Biochemist: A phenylalanine sits on a loop of our target, the tRNA threonylcarbamoyladenosine biosynthesis protein TsaE from an unclassified Geomicrobium.

The target sequence is MREYEILTNDTEETMRLGEQLGQVAKPGDVYTLDGDLGAGKTHFSKGFGKGLGVQGNINSPTFTIIKEYKGRLPFYHIDAYRLDESDEEDLGLSEFVDGDGVTVIEWPSRLSVPLPENTVHITLQRLGEQERRLQIKTNALHYTSVLEVYE

The starting minibinder is QRRERELLKHFAEKLLENNDDLSGDEKQEAVRKLMENPDLFKRFGAKAREAYRLSQQEDIDEALLERTQQEAVDILRDFVAQQ

Modelled complex:
């Protein structure tokens, strides 16, 4: 498990980090995204989707559990806050996690489905008005060239 | 009851998170005021439930849903701006 700490100075830098990661994402990749309100989760996700080539606006799900987008890969944005066991079965969440798309999951502690070992775990923290800290933990080697730039 | 309050708080956070016009501090203040003020909570709650019902329709009116979501955000933003 490699760990990275990345400091961004503004929203554009946070979005650009997401974009760089989205540009190299592979089928089956899973991200978990944690952070308080205003920590930059939506800006990161917008950048990530841009990196995948998604057209149009990307917003975190509000009243639904999953939003789907299409870039060079299917992109699934999940807010697990409201999930129960019946929802996991009805939505087929194991199919998204084991599938050929890329999945970003908010509130991953609500899931009962095991996540892949190479899941990218991201925690965002506000340091100031626009300054953020991203802590990124992953075994996925294909992100190394992006993440090492920030070491 | 407690679950219902936490769910409404969650909806407020998600709606605010998708808003680009407010700073992170303003968003956190709006949620804090929402949870402290019963009248604000009731007003926001009514609009958020309206948006929720729209989102659950089989054939969603996307423009109406987006407008209703913005109205819910505006309730919070306007309250914070008055003070």
């Amino acid at each position: 498990m490699r760990e990275y700490e990345i400091l961004t100075n503004d929203t554009e830098e946070t979005m650009r980090l997401g974009e760089q990661l989205g540009q190299v994402a592979k089928p089956g990749d899973v991200y978990t995204l944690d952070g308080d309100l205003g920590a930059g989760k939506t800006h990161f996700s917008k950048g990530f989707g841009k990196g995948l080539g998604v057209q149009g606006n990307i917003n975190s799900p509000t009243f639904t559990i999953i939003k789907e987008y299409k870039g060079r890969l299917p992109f699934y944005h999940i807010d697990a806050y409201r999930l129960d066991e019946s929802d996991e079965e009805d939505l087929g969440l194991s199919e998204f996690v084991d599938g050929d798309g890329v999945t970003v999951i908010e509130w991953p502690s609500r899931l009962s489905v095991p996540l892949p070992e190479n899941t990218v775990h991201i925690t965002l923290q506000r340091l100031g008005e626009q300054e953020r800290r991203l802590q990124i933990k992953t075994n996925a080697l294909h992100y190394t060239s992006v993440l090492e730039v920030y070491e | 009851q407690r679950r219902e309050r936490e769910l409404l708080k969650h909806f407020a956070e998600k709606l605010l998170e998708n808003n680009d016009d407010l700073s992170g501090d303003e968003k956190q203040e709006a949620v804090r005021k929402l949870m402290e003020n019963p009248d604000l909570f009731k007003r926001f709650g009514a609009k958020a439930r309206e948006a929720y019902r729209l989102s659950q329709q089989e054939d969603i009116d996307e423009a109406l849903l987006e407008r209703t979501q913005q109205e819910a955000v505006d309730i919070l933003r306007d309250f914070v701006a008055q003070q």

How does the binder meet that ring?

Structural biologist: Its first, third and fourth helices gather around it, at target Phe63. The first two helices also cover target Leu37, while binder Lys14 pairs with target Asp79 and Glu106. These structures and all the binding effects, however plausible, are computed rather than measured.

Biochemist: Take that design as the parent sequence for the first trial. Would H10Y+N18S be expected to bind less well?

Structural biologist: Yes, much weaker binding is predicted. In the first helix, Tyr10 keeps the histidine's partners and adds a hydrogen bond to target Trp107. The shorter Ser18, however, loses the asparagine's hydrogen bonds to target Thr62 and the Ser60 backbone, which may outweigh that gain.

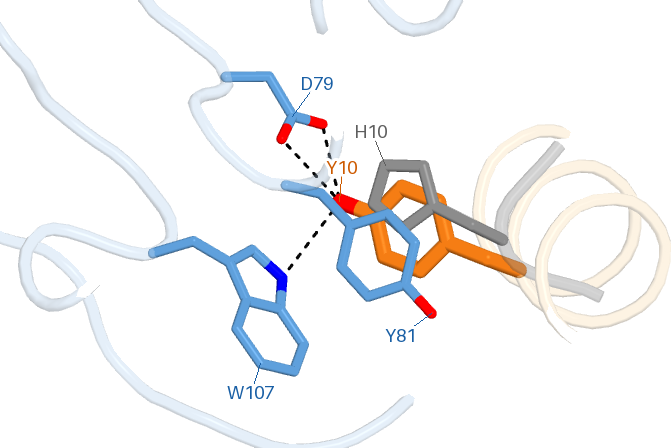
H10Y beside target Asp79, Tyr81 and Trp107, with the old side chain gray, the new one orange and target residues blue. In every panel, a dashed line is a polar contact in that particular model; the text goes by what most predictions agree on, which may be fewer bonds.

Biochemist: How does E13D+K27R compare with the parent sequence in affinity?

Structural biologist: It is predicted to fall far short. Binder Glu13 and Lys27 lie against target Leu37 from the first and second helices. Aspartate offers less hydrocarbon for such packing, but the variant cannot be placed reliably, so that explanation is tentative.

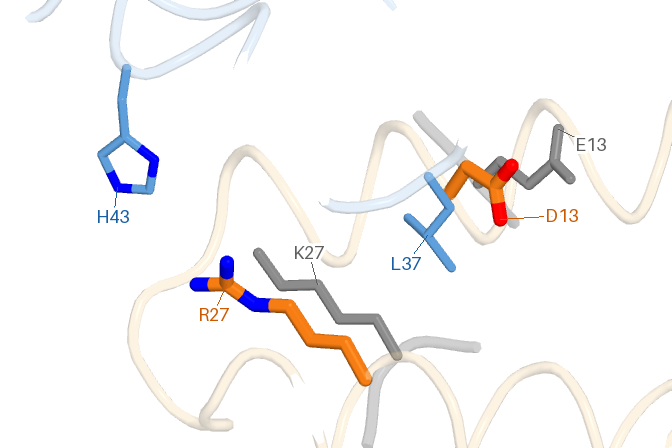
E13D and K27R with target Leu37 and His43.

Biochemist: Classify the effect of F11Q+G24D+Q28F on binding: increased, decreased or unchanged.

Structural biologist: Increased, by prediction, so this becomes the parent sequence. In the second helix, Asp24 forms salt bridges with target Arg126 and Arg132, where glycine offers almost nothing. Phe28 trades a hydrogen bond to the target backbone for packing against Leu37, Gly38 and Arg126. Binder Gln11 stays on target Phe63, exchanging Arg82 for Thr62. The charge pairing looks helpful, though no replacement is tested alone.

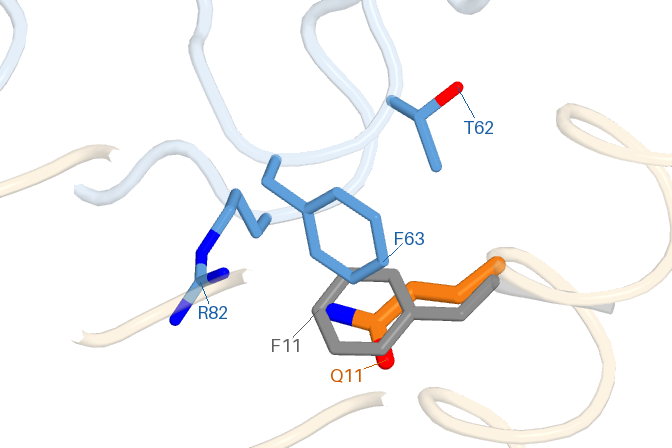
F11Q with target Thr62, Phe63 and Arg82.

Biochemist: Would weaker binding be expected from L7F+Q11S+E17I?

Structural biologist: Yes, far weaker binding is expected, and no dependable arrangement emerges. In the parent sequence, Leu7 rests on target Tyr81 and Arg82, Gln11 on Thr62 and Phe63, and Glu17 pairs with target Lys41. Isoleucine cannot keep that salt bridge, and the other size changes may upset the first helix's fit.

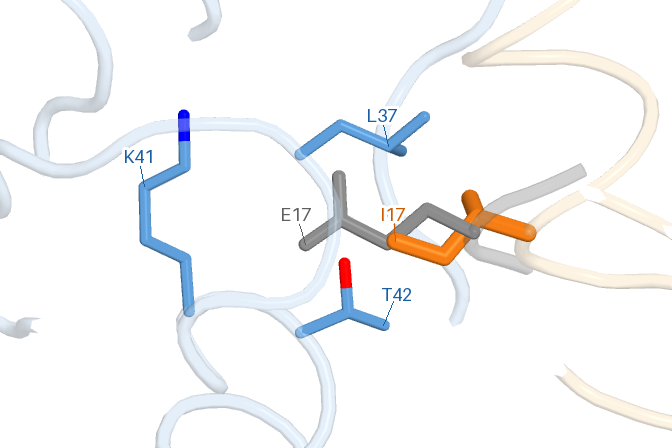
E17I with target Leu37, Lys41 and Thr42.

Biochemist: I would like to know how E13P+L15F compares in affinity.

Structural biologist: Its predicted affinity falls far below that of the parent sequence, with its placement uncertain. Proline may distort the first helix where Glu13 meets target Leu37, and phenylalanine may crowd the spot where Leu15 meets target Thr62 and Phe63.

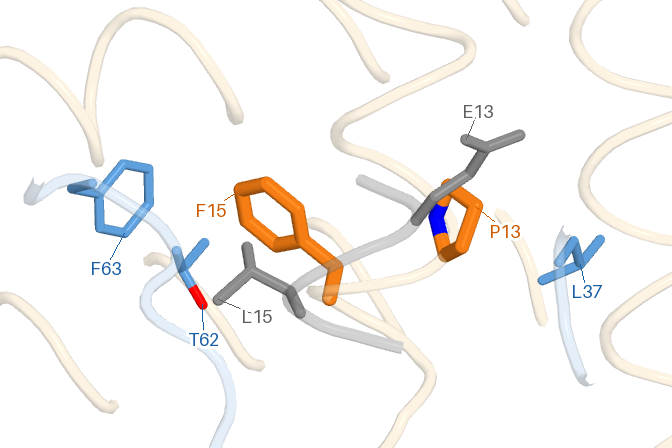
E13P and L15F with target Leu37, Thr62 and Phe63.

Biochemist: Is binding increased, decreased or unchanged with E17D+Q69E?

Structural biologist: Increased in the prediction, and both replacements carry forward. Binder Glu17 pairs with target Lys41 but lies near the negative Glu106. The shorter Asp17 leaves both, keeps target Leu37 and hydrogen-bonds to Thr42, plausibly easing repulsion. In the fourth helix, Glu69 touches target Phe63 as glutamine does, and its share cannot be separated.

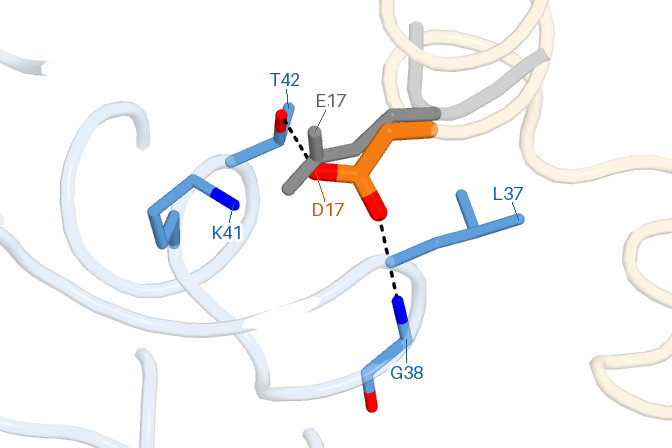
E17D with target Leu37, Gly38, Lys41 and Thr42.

Biochemist: Is K27W+Y52K+E69M predicted to bind less well than this parent sequence?

Structural biologist: Yes, much weaker binding is predicted. Beforehand, binder Lys27 only grazes target Leu37, while Tyr52 leans on target Arg82 and Glu69 on Phe63. Lys52 could put a repelling charge beside that arginine, but there is no trustworthy structure to show it.

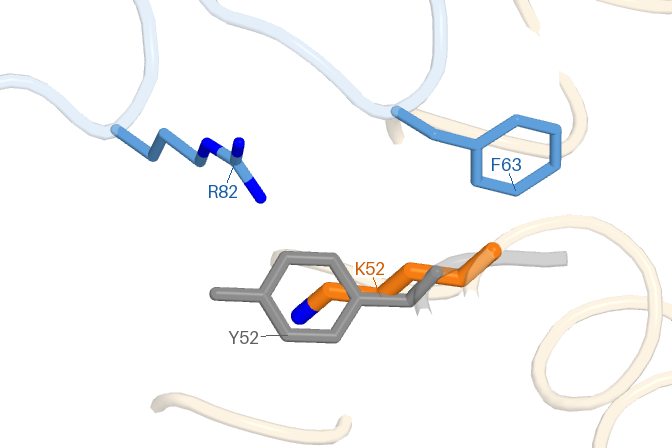
Y52K with target Phe63 and Arg82.

Biochemist: How does the affinity of L7R+Q11F+D24A compare?

Structural biologist: It is computed to fall far short. Binder Arg7 brings positive charge near target Arg82, and Ala24 gives up both arginine salt bridges. Phe11 regains contact with target Arg82, and binder Asp17 and Asp25 gain salt bridges, apparently without making up the difference.

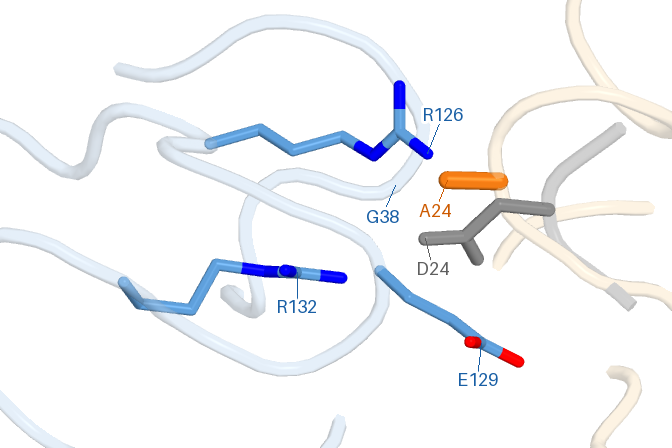
D24A with target Gly38, Arg126, Glu129 and Arg132.

Biochemist: Classify the effect of Q11T+D24Q+A51V on binding.

Structural biologist: Greatly decreased, by prediction. Neutral Gln24 contacts target Glu129 instead of pairing with Arg126 and Arg132, again suggesting that the charge matters. Thr11 hydrogen-bonds to target Arg82 and, like Val51, touches Phe63, but binder Leu15 and Ala48 lose that ring.

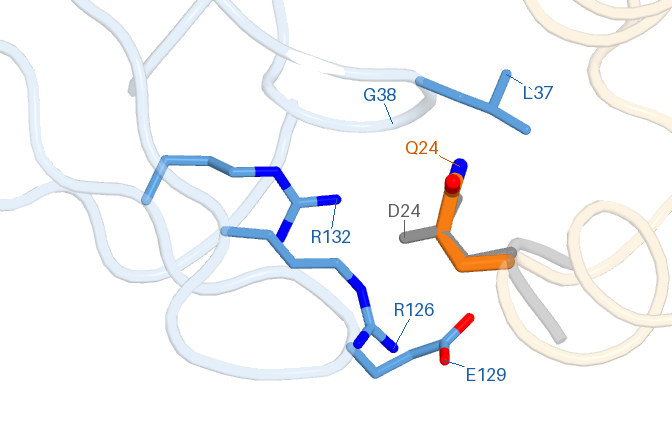
D24Q with target Leu37, Gly38, Arg126, Glu129 and Arg132.

Biochemist: Would K14Y+N18H+S55N be expected to bind less well?

Structural biologist: Yes, far weaker binding is expected, with no reliable placement. Binder Lys14 bridges target Asp79 and Glu106, Asn18 hydrogen-bonds to target Thr42 and the Ser60 backbone, and Ser55 touches target Phe63. Tyrosine lacks the charge to pair with those acids, which is one likely cost.

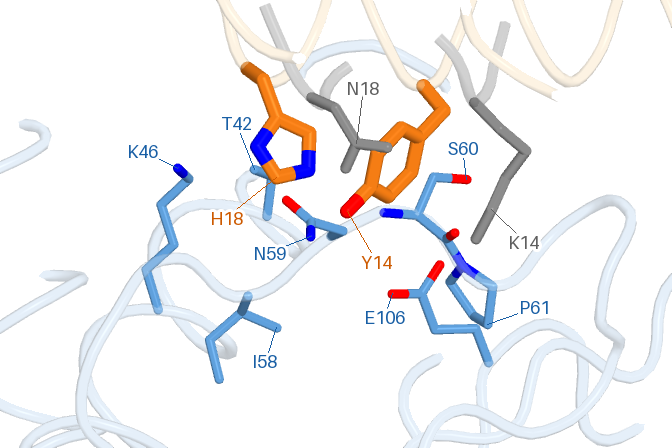
K14Y and N18H with target Thr42, Lys46, Ile58, Asn59, Ser60, Pro61 and Glu106.

Biochemist: Where does E6A+L15A stand against the parent sequence in affinity?

Structural biologist: It falls short in the prediction. Binder position 6 hardly reaches target Tyr81 with either side chain, whereas Ala15 loses the leucine's packing on target Thr62 and Phe63. That lost cover seems the likelier cause, despite some new contacts elsewhere.

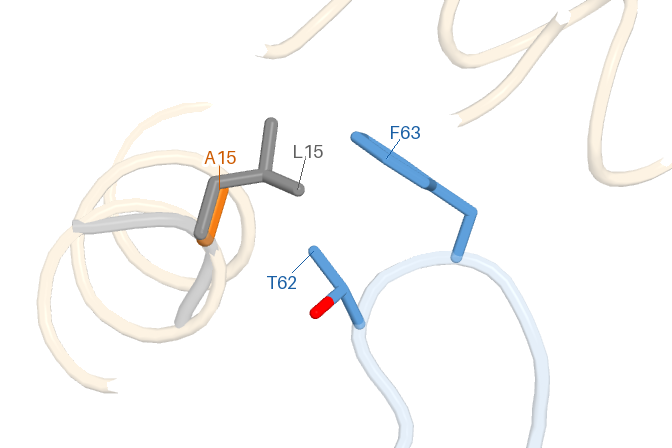
L15A with target Thr62 and Phe63.

Biochemist: Does A51L+E69K leave binding increased, decreased or unchanged?

Structural biologist: Sharply decreased, as modelled. Binder Lys69 leaves target Phe63 and sits near target Lys67, another positive charge. Leu51 still touches the ring from the third helix, though its bulk may disturb the fit.

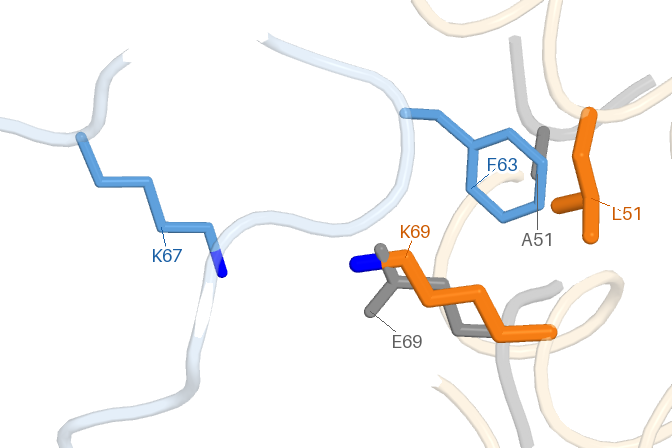
A51L and E69K with target Phe63 and Lys67.

Biochemist: Is weaker binding predicted for L7V+S55H?

Structural biologist: Yes, a large loss is predicted. The shorter Val7 keeps target Arg82 but loses Tyr81, while His55 keeps target Phe63 and adds Thr64. With other contacts also gained, the interface does not readily explain so large a drop.

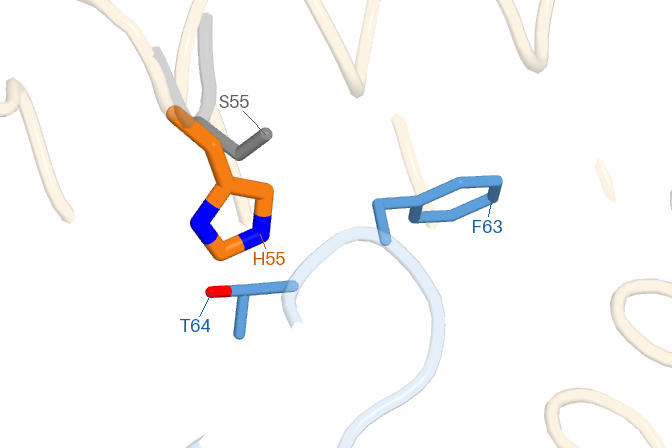
S55H with target Phe63 and Thr64.

Biochemist: How does E13Q+S55H compare in affinity?

Structural biologist: It is predicted to fall far short. Gln13 still lies on target Leu37, while His55 leaves target Phe63 and hydrogen-bonds to Thr64. Histidine may be too bulky here, although both trials containing it include another replacement.

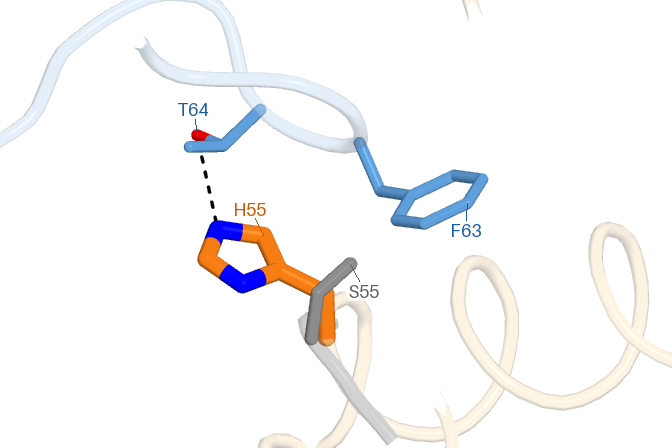
S55H beside target Phe63 and Thr64.

Biochemist: Classify the effect of D25E+S55A on binding.

Structural biologist: Increased, by prediction, making this the parent sequence. Binder Asp25 scarcely reaches target Arg126, whereas the longer Glu25 forms a salt bridge with it. Ala55 keeps the contact with target Phe63 using a small, nonpolar side chain that suits a helix. Either or both could contribute.

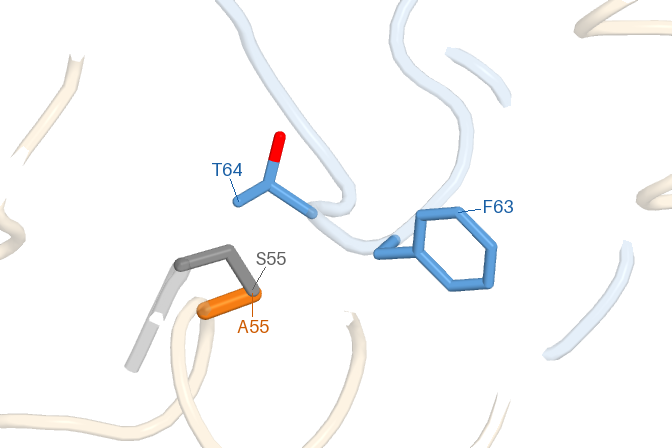
S55A with target Phe63 and Thr64.

Biochemist: Would Q11H+L15M+A51D be expected to bind less well?

Structural biologist: Yes, much weaker binding is expected. His11 keeps the glutamine's partners, but Met15 loses target Phe63 and merely brushes Thr62. Asp51 puts a charge against the ring, probably at a cost in shed water, and binder Asp17 loses hydrogen bonds involving target Gly38 and Thr42.

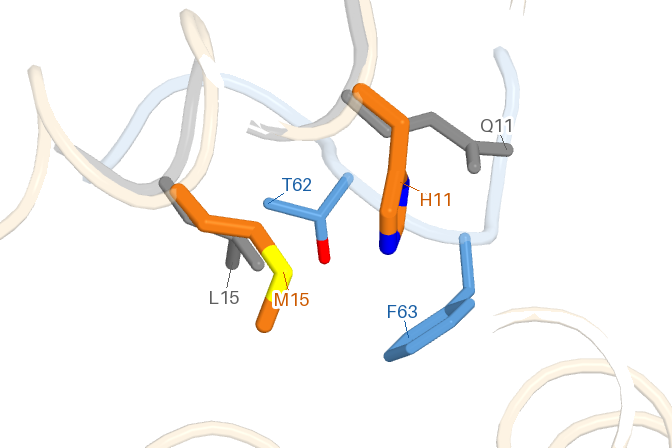
Q11H and L15M with target Thr62 and Phe63.

Biochemist: Which design comes out best overall?

Structural biologist: The one carrying F11Q+E17D+G24D+D25E+Q28F+S55A+Q69E. It is predicted to bind far better than the starting design, with a confidently modelled interface.

Its sequence is QRRERELLKHQAEKLLDNNDDLSDEEKFEAVRKLMENPDLFKRFGAKAREAYRLAQQEDIDEALLERTEQEAVDILRDFVAQQ

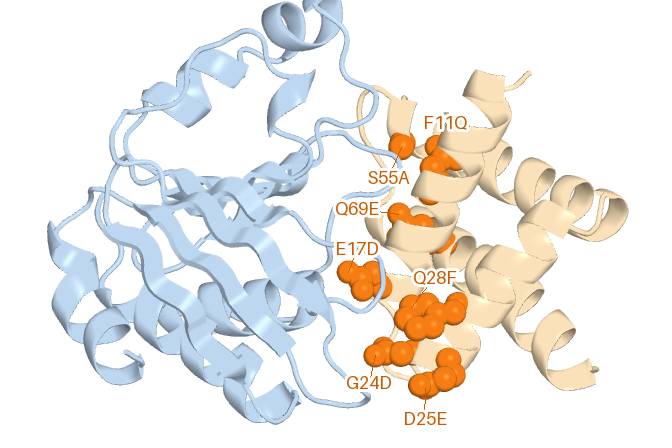
The whole final complex, with the target pale blue, the binder pale orange and side chains that differ from the start as orange spheres.

Biochemist: What does this target want from a binder?

Structural biologist: The predictions favor a close fit around target Phe63, from binder Gln11, Leu15 and Glu69 and small alanines at 48, 51 and 55. They also favor matched charges: binder Lys14 for target Asp79 and Glu106, and acids at binder 24 and 25 for the patch formed by target Arg126 and Arg132. Binder His10, Asn18 and a short Asp17 supply hydrogen bonds, while Leu7 covers target Tyr81 and Arg82, and Glu13 and Phe28 cover target Leu37.

Because the replacements come in groups, individual preferences remain inferences. Still, the predictions argue against neutralizing binder 14 or 24, shrinking Leu15, adding bulk at 51 or 55, putting proline in the first helix, or placing positive charges near target Arg82 and Lys67.